# Designing a minibinder against a fern dirigent protein

The target is a dirigent protein from Adiantum capillus-veneris, possibly a single domain of it: MPTSLEYYVHVGFALPSLGTLIAPIDSSGSTGTFGQTQLFAFNVTEGADPTSYSLGSMRGYTVQASSTADFHGVEVEVLTYDDGSLNGTISLQGLINAGTNEIAIVGGTGDFRSARGYAIITFLNSTATVALYHHQLFFL

The starting binder has 64 residues: SLLSYVLNKSFAVPQLYDFAKKYLKENAEKYKDATTEEDYEKAYEETFEEFQKAQAAKKAKENQ

The site combines target strands, bearing hydrophobic F40, F42 and F123 and polar Q36, Q38 and Q64, with loops including S27–T33, S67–F71 and N97–A98. The binder meets it with three helices and the loop linking the first two. Every structure and effect described here is a model's prediction, untested by experiment.

Each step edits the parent sequence, meaning the best design so far, and is compared with it. Residues belong to the binder unless marked as the target's.

## The linking loop and its flanking helices

Step 1. What does P14M + Y17L do in helix 2?

Result: The binder is predicted to bind much more weakly, and the edits are dropped. In the parent sequence, P14 rests against target F71, N97 and A98, while Y17 hydrogen-bonds to target T33 and touches target F71. The variant has no reliable bound structure, so neither edit can be singled out.

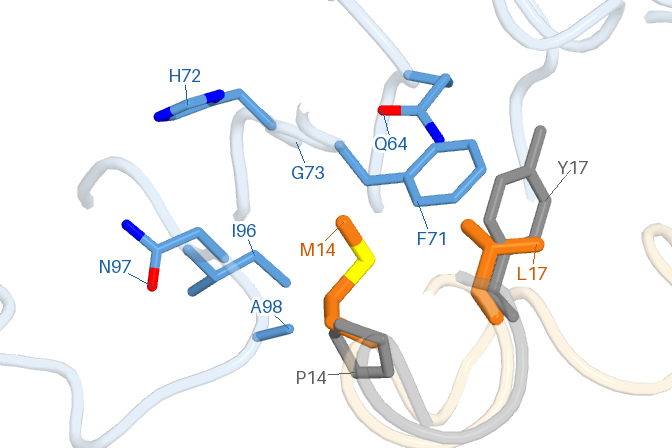
P14M + Y17L near target F71, N97 and A98, with old side chains gray, new ones orange and target residues blue. In every panel, a dashed line is a polar contact in that particular model; only those that persist from model to model count as bonds in the text.

Step 2. How does A12L + Y17W fare?

Result: A weaker binder is expected, so the parent sequence stays. In the loop, L12 trades alanine's contact with target F13 for hydrophobic target V11, L18 and F42. W17 keeps touching target F71 but loses tyrosine's hydrogen bonds to target T33. The bulkier ring may cost more than the leucine gains.

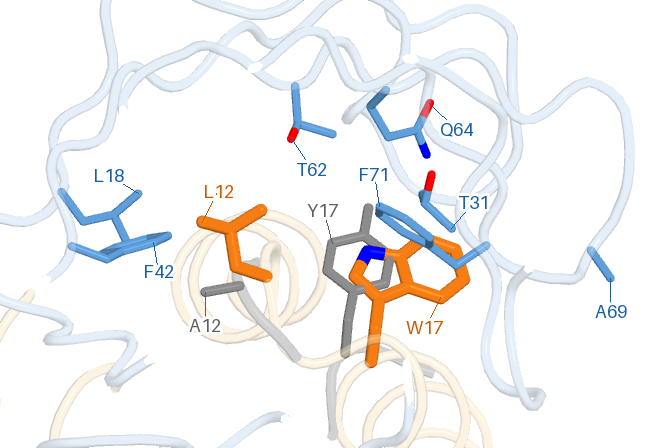
A12L + Y17W beside target L18, T31, F42 and F71.

Step 3. What follows from F11Y + A12Q?

Result: Predicted binding is far weaker, and the pair is discarded. F11, in helix 1, lies against target Q36, Q38, T62, Q64 and F71, and A12 touches target F13. Added polar groups may be costly to bury here, though no dependable complex emerges to show it.

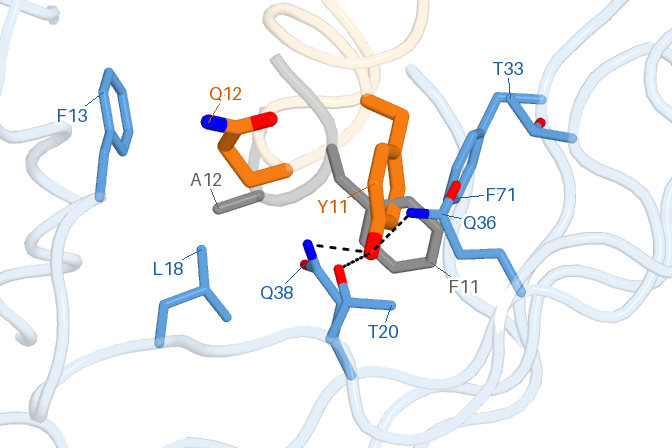
F11Y + A12Q among target F13, Q36, Q38 and F71.

Step 4. What about K9F in helix 1 + L16S in helix 2?

Result: This variant is expected to be a much weaker binder and is not kept. K9 only grazes target F13, and L16 has no lasting target contact. With no credible placement for the variant, one guess is that L16 supports the binder's own fold.

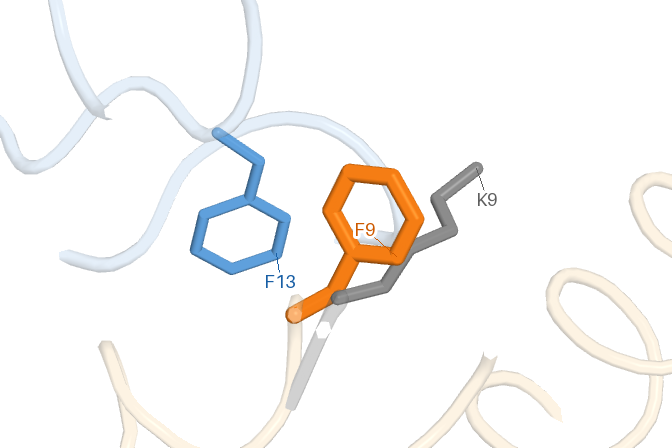
K9F beside target F13.

## Helices 2 and 3 and their neighbors

Step 5. How does P14K + Y44F compare?

Result: It is predicted to bind far more weakly and is set aside. A flexible, charged lysine replaces the compact proline beside target F71, while Y44F removes the helix 3 hydroxyl that bonds to the backbone of target A128. Either could matter, and the bound arrangement is too uncertain to tell.

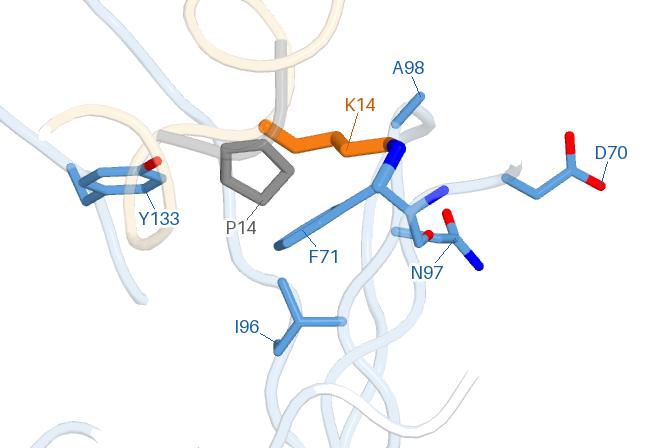
P14K near target F71, I96, N97 and A98.

Step 6. What happens with Y17F + F48L?

Result: Predicted binding is about the same, and the parent sequence stands. F17 loses tyrosine's hydrogen bonds yet still lies against target T33 and F71, suggesting that the ring matters more than its hydroxyl. In helix 3, L48 keeps target A128 but no longer reaches target S126 and T127.

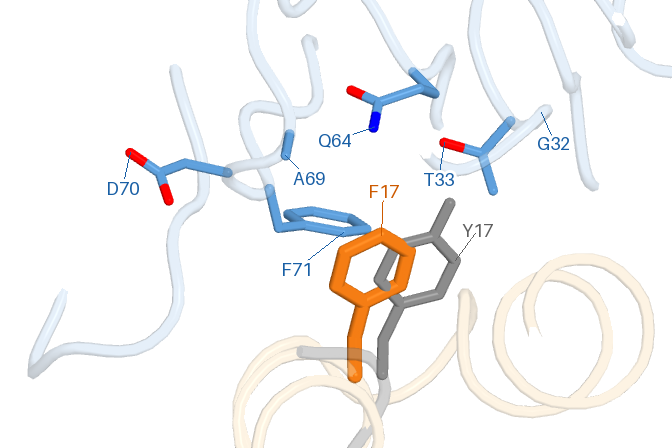
Y17F beside target T33 and F71.

Step 7. What does F11W + P14F bring?

Result: A much weaker binder is expected, and both edits are dropped. The original residues both touch target F71, so enlarging them together may crowd it. That remains an inference, since the variant finds no convincing position on the target.

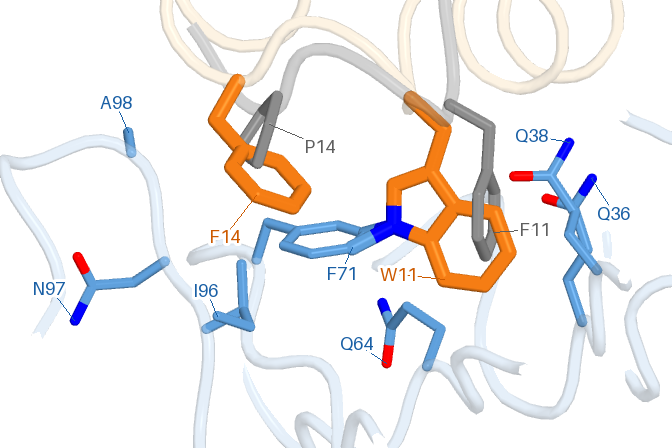
F11W + P14F around target Q36, Q38, F71 and N97.

Step 8. How does F11Y + K21Q perform?

Result: It is predicted to bind about as tightly as the parent sequence, which stays. Y11 retains target Q36 and Q38 but loses target T62, Q64 and F71. In helix 2, Q21 hydrogen-bonds to the backbone of target A69, which lysine only brushed. This casts suspicion on A12Q in step 3, although K21Q could be masking a cost of F11Y.

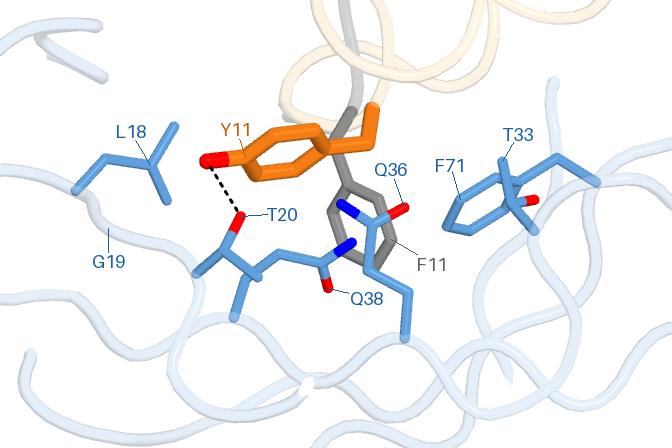
F11Y near target Q36, Q38 and F71.

Step 9. What is the effect of K9V + F51L?

Result: Binding is predicted to be much weaker, so neither edit is retained. K9 hardly meets the target, but valine is a poor helix former. F51L removes the helix 3 ring that rests on target F123. Without a trustworthy complex, both explanations remain open.

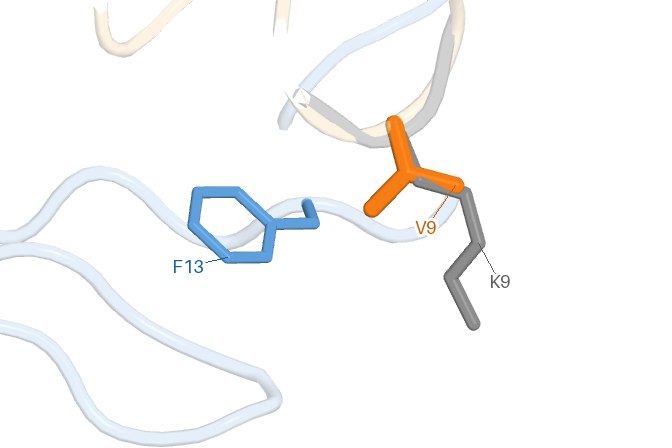
K9V beside target F13.

Step 10. What comes of Q15N + D18F?

Result: The variant is expected to be a far weaker binder and is discarded. Q15 lies against target A98 and F123, and asparagine has less reach. D18 sits near the like-charged target D70 but also hydrogen-bonds to the backbone of target F71. Phenylalanine removes the charge yet cannot make that side-chain bond. No reliable structure settles the cause.

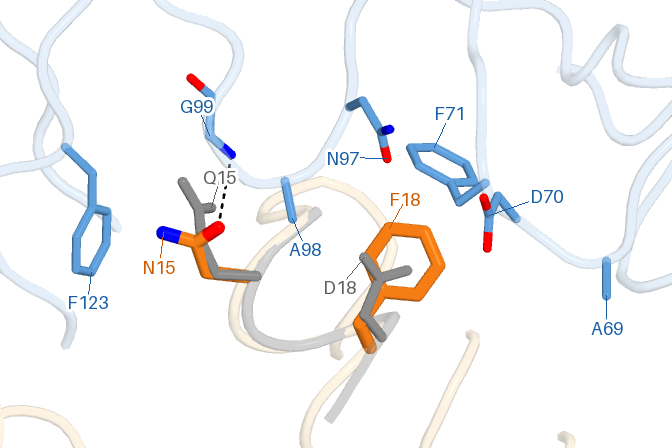
Q15N + D18F near target D70, F71, A98 and F123.

Step 11. How does L7F in helix 1 + Y44Q fare?

Result: It is predicted to bind more weakly, leaving the parent sequence in place. L7 skims target T33 and Y44 bonds to the backbone of target A128, whereas neither replacement holds a steady contact. Y17 also loses its bond to the target T33 side chain, and new contacts around the binder's loop apparently do not compensate.

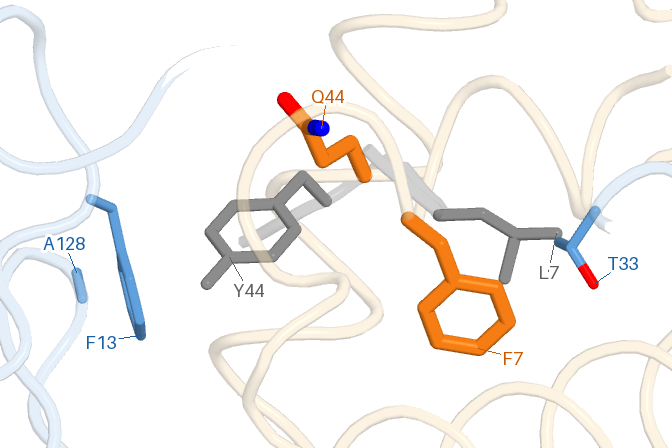
L7F + Y44Q with target F13, T33 and A128.

## The rim and the strand surface

Step 12. What does K21V do alone?

Result: The binder is predicted to bind more tightly, and this becomes the parent sequence. K21 grazes target T31 and A69, and V21 merely grazes the latter, so local contacts do not explain the gain. Elsewhere, S1 gains a hydrogen bond to target S28, and Q15 to target G99 and Y133, while Y44 loses its bond to target A128. An uncharged residue may simply suit this rim better.

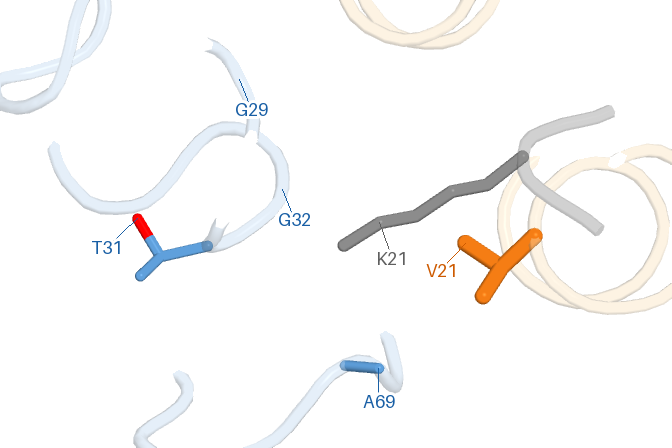
K21V beside target T31, G32 and A69.

Step 13. What follows from N8H + Q15L?

Result: Predicted binding is essentially unchanged, and the edits are not kept. N8, in helix 1, now only brushes the target, whereas H8 hydrogen-bonds to target T20 and Q36. L15 still touches target A98 and F123 but gives up glutamine's hydrogen bonds. Gain and loss may cancel.

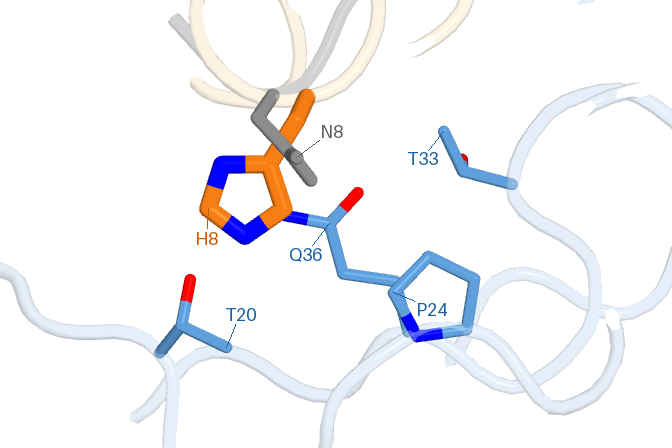
N8H near target T20, P24 and Q36.

Step 14. How does D18N + V21Y compare?

Result: A stronger binder is expected, and both edits enter the parent sequence. N18 preserves the bond to the backbone of target F71 while shedding the negative charge beside target D70. Y21 spreads over target G32, T68 and A69, well beyond valine's reach. Both changes plausibly help, but their shares are unknown.

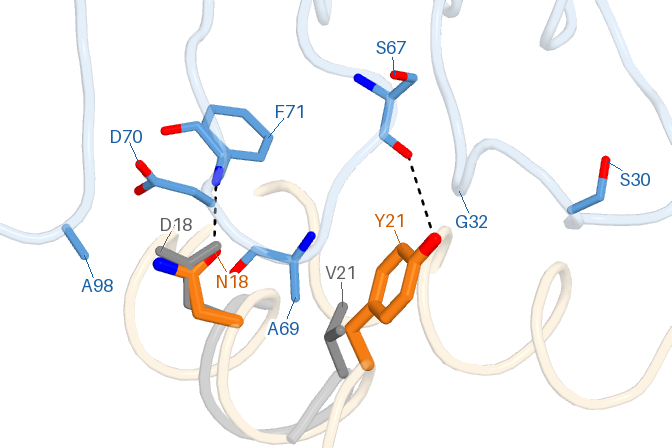
D18N + V21Y among target G32, A69, D70 and F71.

Step 15. What happens with L3I + A12M?

Result: The variant is predicted to bind more tightly, and both edits carry forward. In helix 1, I3 settles against target G29, which leucine scarcely touched. M12 leaves target F13 for the hydrophobic patch of target V11, L18, F40 and F42, keeping its backbone bond to target Y133. Flexible methionine seems well suited there, though it is not tested alone.

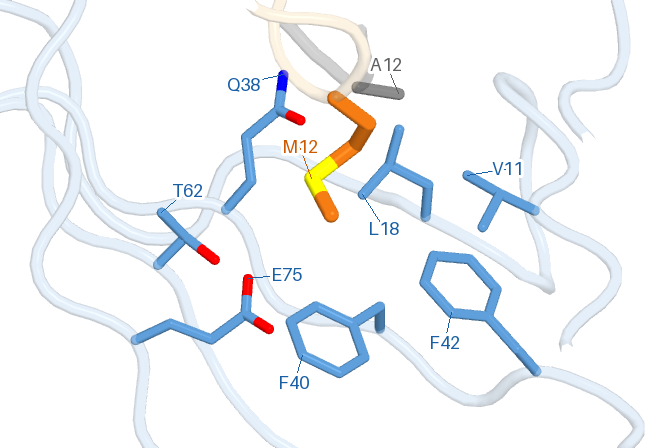
A12M beside target V11, L18, F40 and F42.

Step 16. What does P14A + Y17T bring?

Result: Predicted binding is much weaker, and the pair is dropped. A14 keeps proline's partners, but T17 loses the hydrogen bonds to target T33 and Q64 and the packing against target T33. The missing ring is a likely cause, although losing proline's rigidity could also contribute.

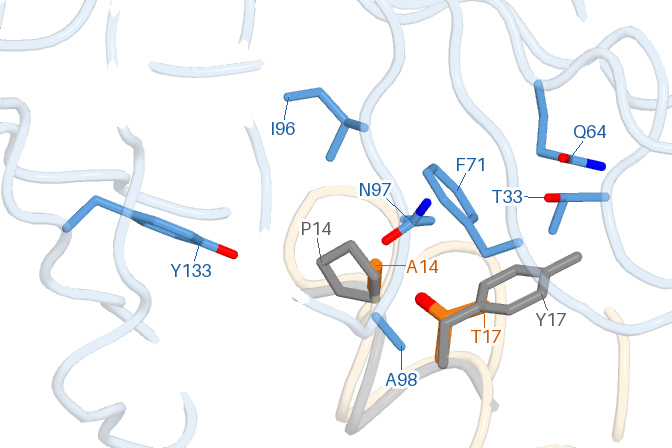
P14A + Y17T near target T33, Q64, F71 and A98.

Step 17. What is the effect of S4G in helix 1?

Result: The binder is expected to be about as strong as before, and the parent sequence stays. S4 lightly touches target S27–G29, while G4 has no lasting contact and S1 loses its bond to target S28. These edge contacts appear to contribute little.

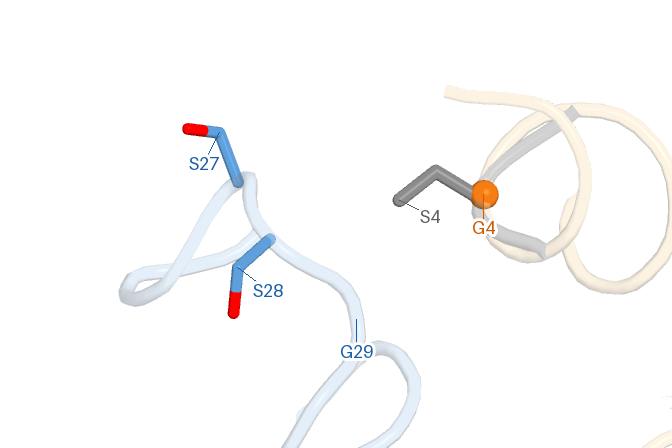
S4G beside target S27, S28 and G29.

Step 18. How does Y21W + F51W perform?

Result: It is predicted to bind more tightly and becomes the parent sequence. W21 gives up tyrosine's bonds to the backbone of target S30 and S67 but covers target T31, G32 and S67–A69. W51 reaches target F123, with which F51 had lost contact. The broader rings probably improve packing, though neither edit is isolated.

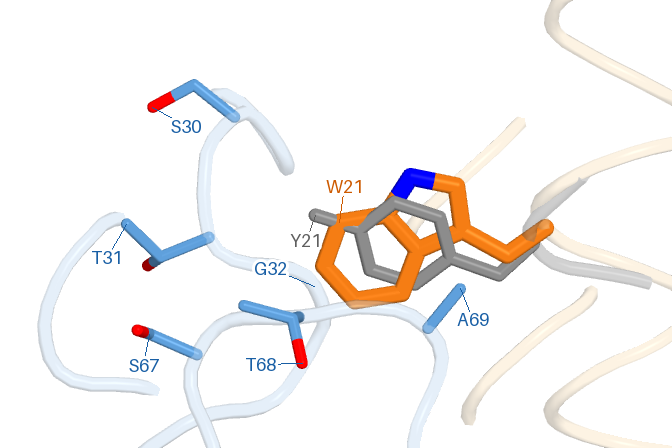
Y21W against target T31, G32, S67, T68 and A69.

## What this target wants from a binder

The best design carries L3I + A12M + D18N + K21W + F51W, has a confidently modelled interface, and is predicted to bind far more tightly than the start: SLISYVLNKSFMVPQLYNFAWKYLKENAEKYKDATTEEDYEKAYEETFEEWQKAQAAKKAKENQ

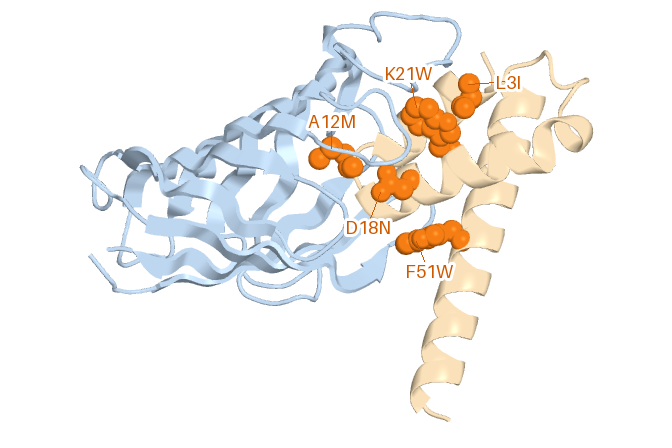
The final complex, with the target pale blue, the binder pale orange and side chains that differ from the start as orange spheres.

The predictions favor a central group of F11, P14 and a six-membered aromatic ring at 17, all against target F71. Nearby, they favor methionine at 12 for the hydrophobic strand patch and a neutral hydrogen-bonding residue at 18 beside target D70. Broad aromatics suit position 21, across the target's loops, and position 51, against target F123. In supporting roles, N8 bonds to polar target strands, I3 touches target G29, and Y44 and F48 meet the target around A128.

The predictions argue against replacing P14, putting leucine, threonine or tryptophan at 17, glutamine at 12 or phenylalanine at 18, and keeping lysine at 21. Apart from the last, these cautions come from paired edits and remain tentative.